# Side chain changes in a minibinder for a START-like domain

The target was a START-like domain-containing protein from Chitinophagaceae, possibly a single domain of the full protein: MSKKVQYELEYPVRCSPSILFEFLSTPAGLQEWFADKVDYRDNVFSFSWNGSVEEAEVLEQEEDEFIRLHWKHAPKEEFFEFRITISEVTNETILVVRDFAEKKEIADQSQLWDYQVKDLFHRIGN

The starting design was a minibinder of 69 residues: QPPNFPYAGRSRRAGVTSILRATEPDEEEEDPNSPTAVARRRILETLETQGAKPARRLFMEFRRARRAQ

Predicted starting complex, target first:
């Protein structure tokens, strides 16, 4: 019986932190790549995909740095997070995605994130 | 139409480069017909044929269903 563990993925991108953060932390921005419709009220995002709705509560955020979210029906210790850092080597912006998954599922979950981030970077014009 | 690339490698297929930072992925053999394995296969097929948003929808549906059990 595998427990979920935290993992993270890093994605270099040529984009300013403020532009990237807008796409990661606002309803309009998330609607461009993450879900078909995104609403936000009372610290909760509502994500819709063709009539299927999932809610996530914002646990913490800092402008241009990160936003950490909790799917409302997930165990309390789980979250997903978008974080922005700058590469020390290339000075490129790096999107860091942190998530939880069972160890045996990380590879497949990473592939899903890769495709989602590809859509995000396409919307940014990257 | 997107190019017909294999869905084996995440960086090449997605057009992005990623670096995984976690414990090494579990390589345990798994029953390919288990409900979990079937669900994951459906999600990846949806990703290939329909894109990221429909695949994320299916993922969230299976996650919710598993939690309800």
């Amino acid at each position: 019986m595998s427990k979920k563990v935290q993992y993270e993925l890093e994605y270099p991108v040529r984009c300013s932190p403020s532009i990237l953060f807008e796409f990661l932390s606002t309803p309009a921005g998330l609607q461009e790549w993450f879900a078909d419709k995104v609403d936000y009220r009372d610290n909760v995002f509502s994500f819709s995909w063709n009539g299927s709705v999932e809610e996530a509560e914002v646990l913490e955020q800092e402008e241009d740095e990160f936003i950490r979210l909790h799917w409302k029906h997930a165990p309390k210790e789980e979250f997903f997070e978008f974080r922005i850092t700058i590469s020390e080597v290339t000075n490129e912006t790096i999107l860091v995605v942190r998530d939880f998954a069972e160890k045996k599922e990380i590879a497949d979950q990473s592939q899903l994130w890769d495709y989602q981030v590809k859509d995000l970077f396409h919307r940014i014009g990257n | 139409q997107p190019p017909n690339f294999p869905y084996a490698g995440r960086s090449r297929r997605a057009g992005v480069t990623s670096i995984l930072r976690a414990t090494e992925p579990d390589e345990e053999e798994e029953d390919p017909n288990s409900p979990t394995a079937v669900a994951r296969r459906r999600i990846l097929e949806t990703l290939e044929t329909q894109g990221a948003k429909p695949a994320r929808r299916l993922f969230m549906e299976f996650r919710r269903a598993r939690r309800a059990q």

The site combined a helical stretch of the target, including acidic E105 and D108 and the large side chains of L112 and Y115, with a strand surface bearing W49, E54 and W71. In the starting model, the binder's first helix lay against the helical stretch, and its second helix reached across both regions.

All structures and binding outcomes here were computed predictions, not measurements. Each candidate added one mutation to the template, meaning the best design up to that point, and was compared with it.

1. F59M replaced a phenylalanine in the binder's second helix that rested against target Q109 and L112. Predicted binding was essentially unchanged, and the template stayed. Methionine reached the same residues, suggesting that this spot did not need an aromatic ring.

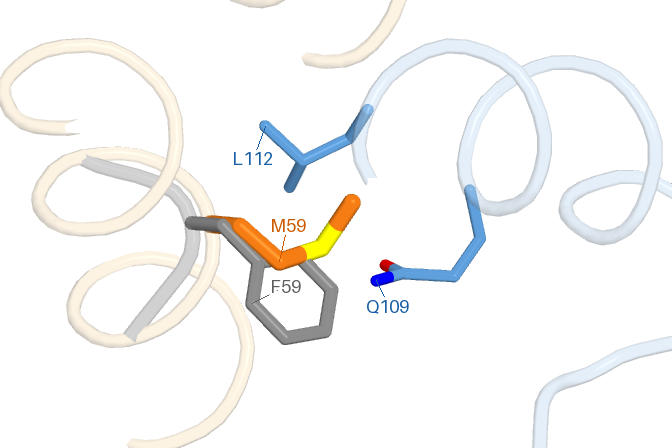
F59M beside target Q109 and L112, with the old side chain in gray, the new one in orange and target residues in blue. Throughout, dashed lines are the polar contacts of just the one model drawn; the discussion ignores those that don't recur across predictions.

2. R67M changed an arginine near the end of the second helix that touched target H73 and A74 and hydrogen-bonded to the H73 backbone. The candidate ranked about level with the template and was not kept. Methionine still lay against H73, so the charge and hydrogen bond appeared dispensable.

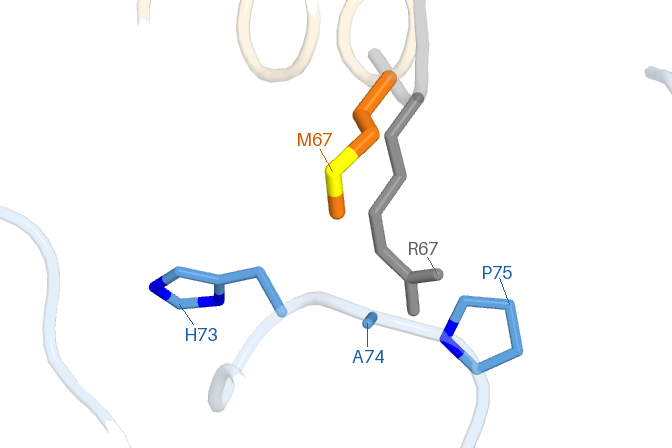
R67M with target H73, A74 and P75.

3. F59K put lysine in place of the ring that lay on target Q109 and L112. Predicted binding improved, and this became the template. Lysine kept both contacts, while binder R63 settled against target W71. Since methionine had made little difference, the benefit may have come from pairing a hydrocarbon stem, suited to leucine, with a charged tip, suited to glutamine.

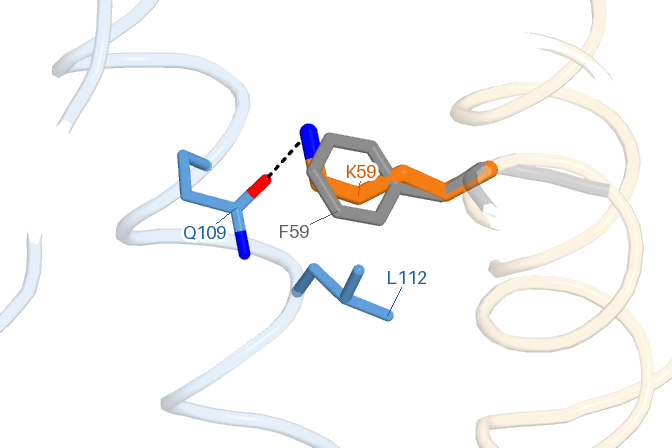
F59K with target Q109 and L112.

4. S18K lengthened a serine in the binder's second strand that, in the new template, touched target Y11 and hydrogen-bonded to D114. The result was a poorer predicted binder. Lysine found no stable partner, and the binder shifted. Although its charge might have complemented D114, it was probably too long for the space serine occupied.

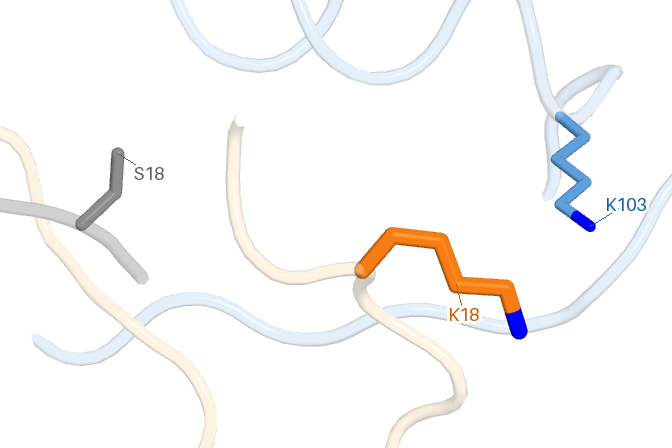
S18K with target K103, the earlier binder overlaid on the candidate's pose.

5. R63A trimmed the second-helix arginine that leaned on target W71. The modelled interface deteriorated. Alanine made no lasting contact, and the binder moved. Arginine's flat, positive end can lie favorably against a tryptophan ring, and a methyl group presumably could not reach far enough to substitute.

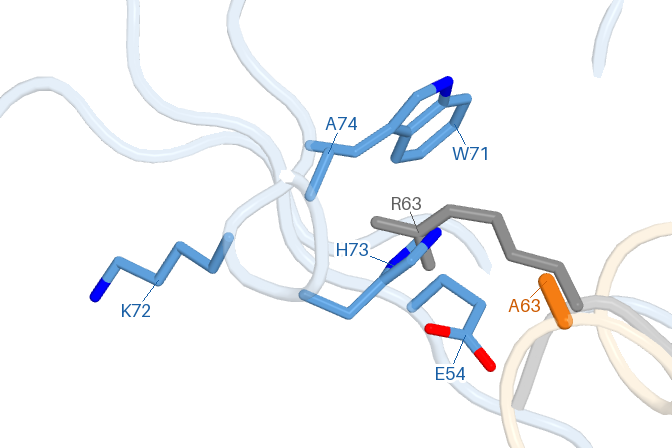
R63A with target E54, W71 and H73.

6. L47I rearranged a first-helix leucine nestled among target Q111, L112 and Y115. This candidate ranked lower. Isoleucine held L112 and Y115 but lost Q111, and in the altered pose binder L44 left target D108. The two side chains are isomers, so shape was the likely issue: isoleucine branches closer to the backbone.

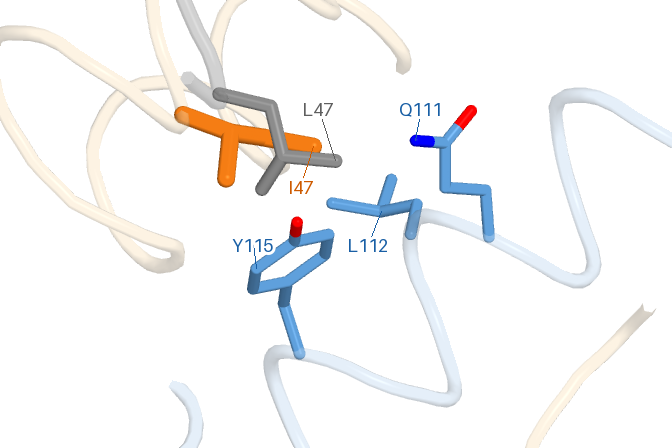
L47I with target Q111, L112 and Y115.

7. R13K exchanged positive side chains in the binder's first strand, where arginine touched target Q111. Predicted binding was probably reduced, and the template was retained. The binder repositioned, leaving lysine only grazing target E8. The contacts did not explain why so mild a change would move it.

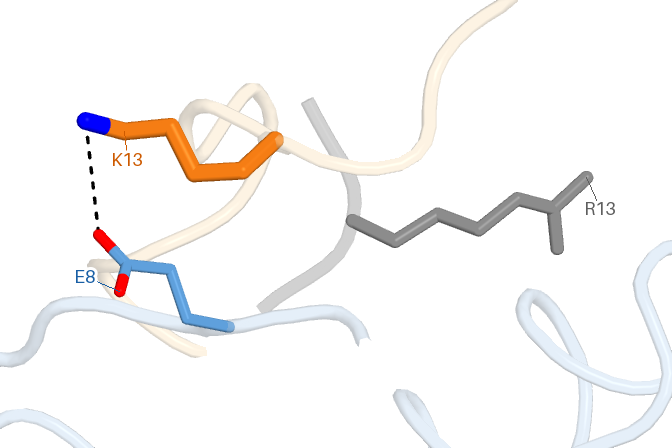
R13K with target E8, the earlier binder overlaid on the candidate's pose.

8. R40Y replaced a first-helix arginine that lay against target E105 and formed a salt bridge with D108. The candidate was a better predicted binder and took over as the template. Tyrosine rested on both acidic residues and hydrogen-bonded to target Q109, while binder E24 gained a salt bridge to target K103. A broad ring with a hydroxyl tip apparently fitted this surface well enough to outweigh the lost charge pair.

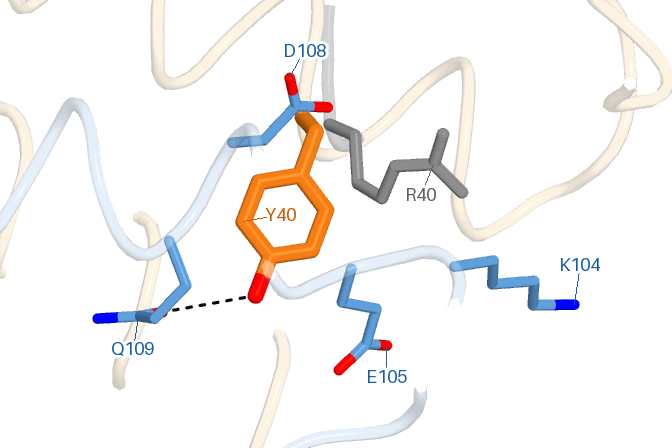
R40Y with target K104, E105, D108 and Q109.

9. D26I changed a binder loop aspartate that only brushed target K103 and A107. The modelled interface improved, and the mutation was carried forward. Isoleucine met target I106. Nearby, binder R21 formed a salt bridge with target E8, A22 touched target Y7, and T23 made a backbone hydrogen bond with target Q6, though some other contacts were lost. A hydrophobic anchor may have steadied the loop and the adjoining strand.

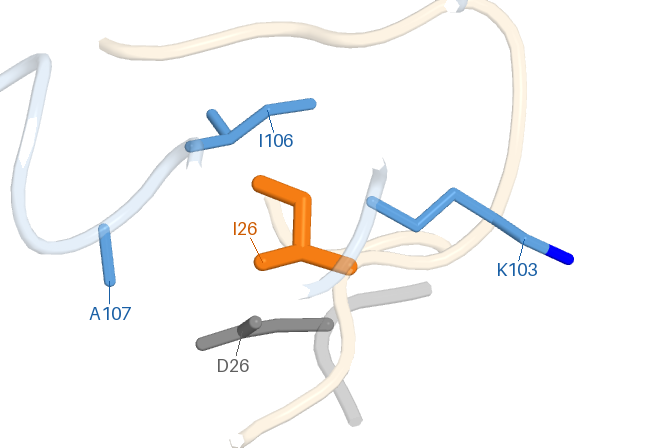
D26I with target K103, I106 and A107.

10. I19L altered a second-strand residue whose backbone hydrogen-bonded to that of target E10. The ranking hardly moved, so the template stood. Leucine preserved the bond and also leaned on E10. Strand pairing uses main-chain atoms, which probably explains the tolerance.

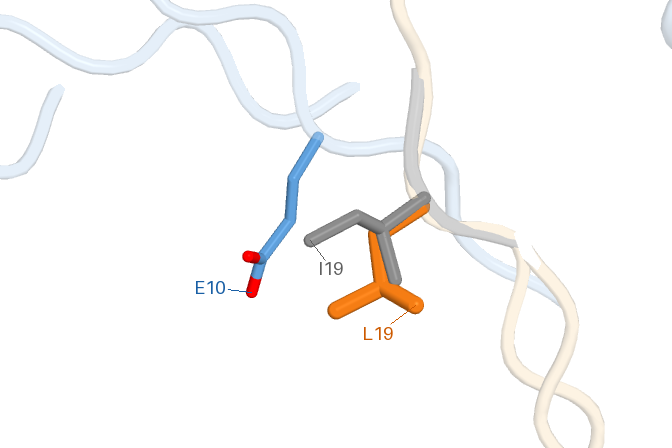
I19L with target E10.

11. A52V enlarged a second-helix alanine that sat against target Y115 and Q116. Predicted binding was sharply reduced. The binder could no longer be placed reliably, so valine's contacts were unknown. Its extra methyl groups likely had no room where the helices met.

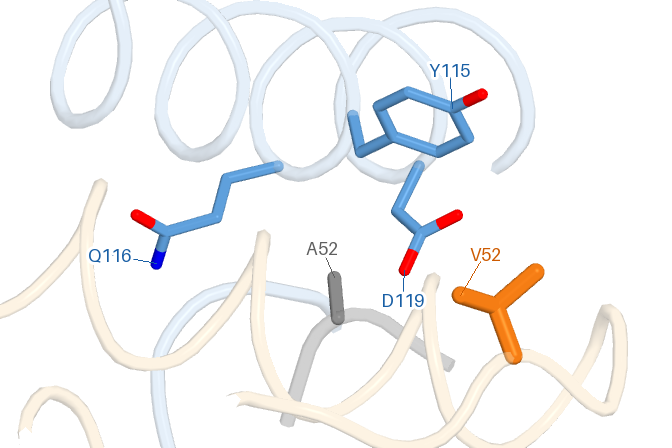
A52V overlaid on the template's pose, with target Y115, Q116 and D119.

12. L20S put serine in place of a second-strand leucine that contacted target Y7, L9 and I106. The candidate ranked far lower. Serine held no consistent contact, the pose changed, and binder R13 and A14 lost contacts with the target helix. Leucine had probably fastened the strand to a hydrophobic patch that a small polar group could not cover.

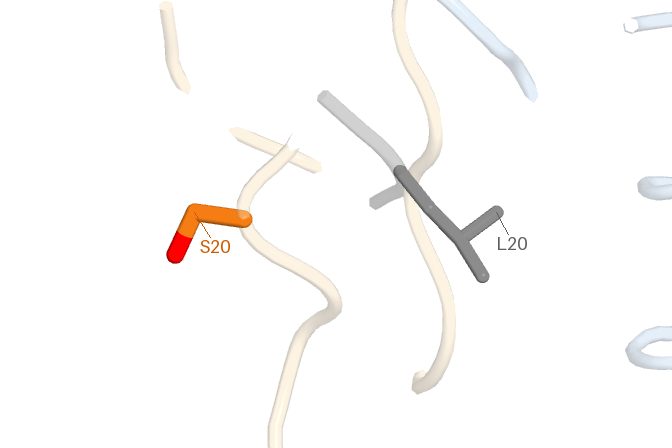
L20S with the earlier binder overlaid on the candidate's pose.

13. A14G removed the methyl group of a binder loop alanine touching target Y115 and K118. Predicted binding stayed about the same, and the mutation was not adopted. Glycine only skimmed those residues, and binder R13 let go of target Q111 and D114, suggesting that these contacts contributed little.

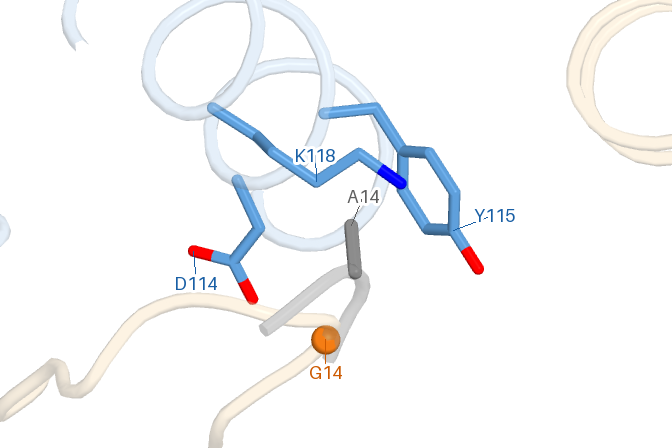
A14G with target D114, Y115 and K118.

14. L47N introduced an amide where the first-helix leucine met target Q111, L112 and Y115. This gave a much poorer predicted binder, with no dependable placement on the target. Asparagine is near leucine in size, but burying its polar group is costly. Together with L47I, this suggested a need for both hydrophobicity and a particular shape.

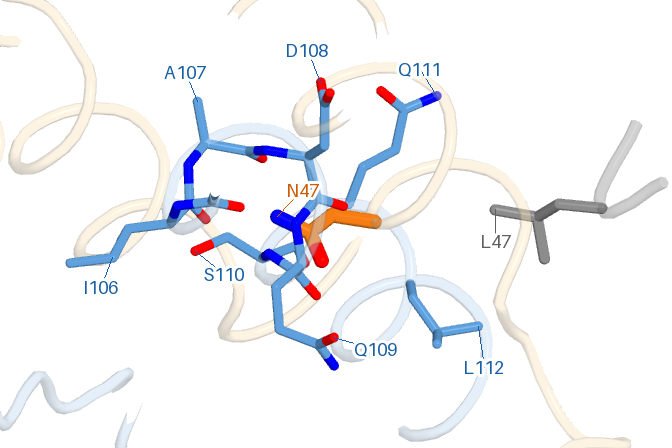
L47N overlaid on the template's pose, with target residues E105 through L112.

15. R66M neutralized a second-helix arginine that formed salt bridges with target E102 and E105 but also sat near the positive target K4. The candidate ranked much like the template, which remained in place. Methionine had no persistent contact. Lost attraction and relieved repulsion may have roughly cancelled.

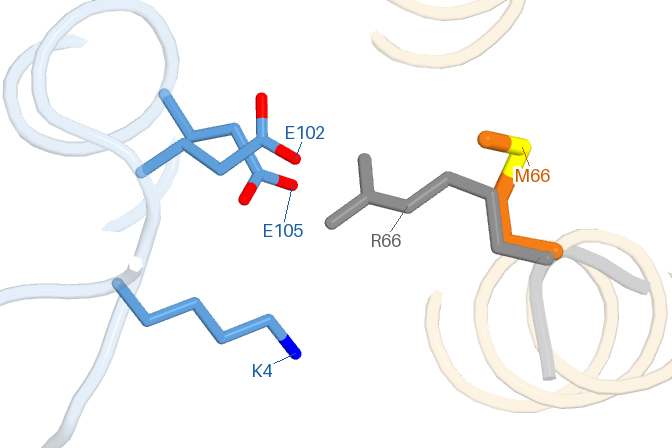
R66M with target K4, E102 and E105.

16. A55W placed tryptophan at a second-helix alanine that lightly touched target L112. The modelled interface deteriorated severely, and no trustworthy pose emerged. Light contact need not mean spare room, and the large ring probably collided with the target or disturbed the binder's own helices.

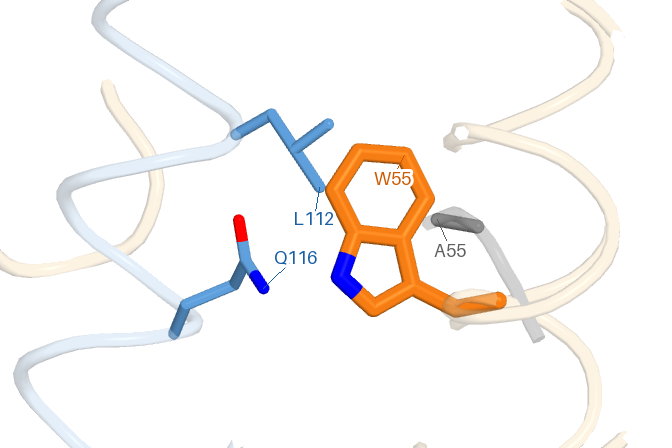
A55W overlaid on the template's pose, with target L112 and Q116.

17. R56Y replaced a second-helix arginine that lay against target F34, W49 and Q116 and hydrogen-bonded to Q116. Predicted binding was reduced. Tyrosine kept those neighbors and added target L112, but lacked the hydrogen bond. That bond, and perhaps a positive charge beside aromatic rings, seemed to matter more than extra packing.

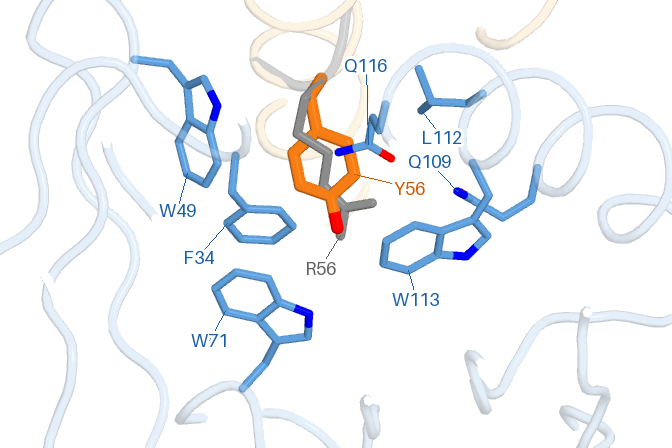
R56Y with target F34, W49, L112 and Q116.

18. R57S shortened the next arginine in the helix, which touched target W49 and N50 and hydrogen-bonded to the W49 backbone. The candidate ranked far below the template, and its position on the target was uncertain. Serine was presumably too short to supply either the packing or the bond.

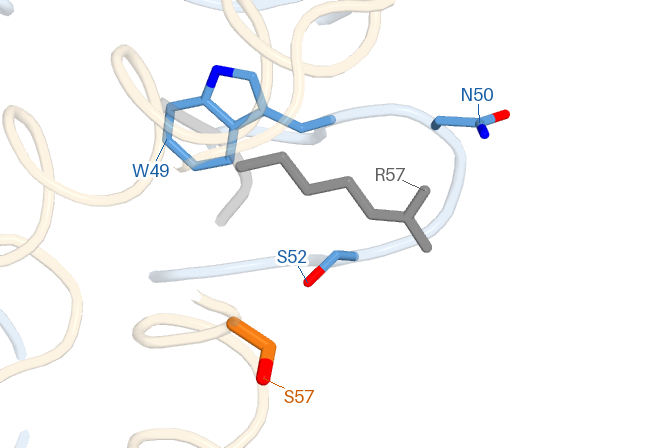
R57S overlaid on the template's pose, with target W49, N50 and S52.

19. R13S shortened the first-strand arginine, which now rested on target Q111 and D114. Predicted binding was about unchanged, leaving the template as it was. Serine still touched D114, and binder E48 gained a hydrogen bond to target Y115. Neither length nor charge seemed necessary here, so lysine's probable setback was unlikely to reflect a need for arginine.

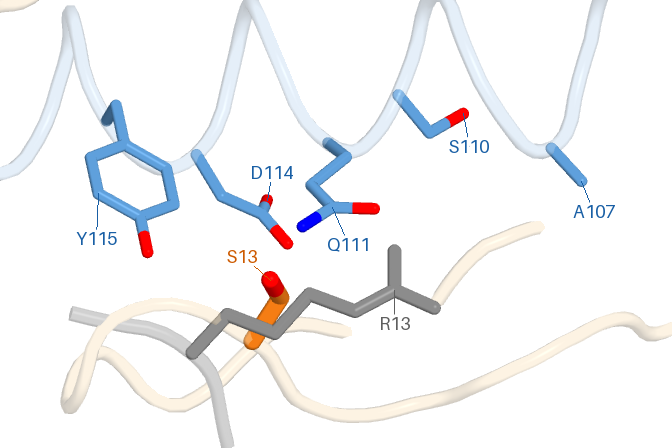
R13S with target Q111, D114 and Y115.

The best design combined F59K, R40Y and D26I. It ranked far higher than the start, and its interface was predicted with confidence.

Its sequence was: QPPNFPYAGRSRRAGVTSILRATEPIEEEEDPNSPTAVAYRRILETLETQGAKPARRLKMEFRRARRAQ

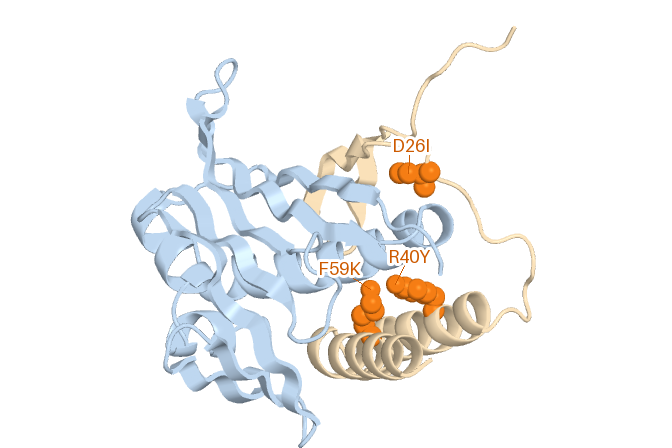
The final complex, with the target in pale blue, the binder in pale orange and the side chains from D26I, R40Y and F59K as orange spheres.

Overall, the predictions favored a binder that gripped the target with its helices while pairing a strand along target Q6 to E10. They favored hydrophobic anchors: leucine at binder position 47 against target L112 and Y115, leucine at 20 against Y7, L9 and I106, and isoleucine at 26 against I106. Around target Q109, they preferred side chains combining a packing surface with a polar tip. Binder Y40 and K59 both hydrogen-bonded to it in the final model. Arginines at binder positions 56, 57 and 63 suited the aromatic surface of target F34, W49 and W71.

The predictions also favored keeping binder S18, A52 and A55 small, while positions 14, 19, 66 and 67 tolerated the mutations tried and 13 accepted serine. The changes to avoid were adding bulk at those small residues, making the leucine anchors polar, altering the branching at 47, and removing the arginines that lay against the target's rings.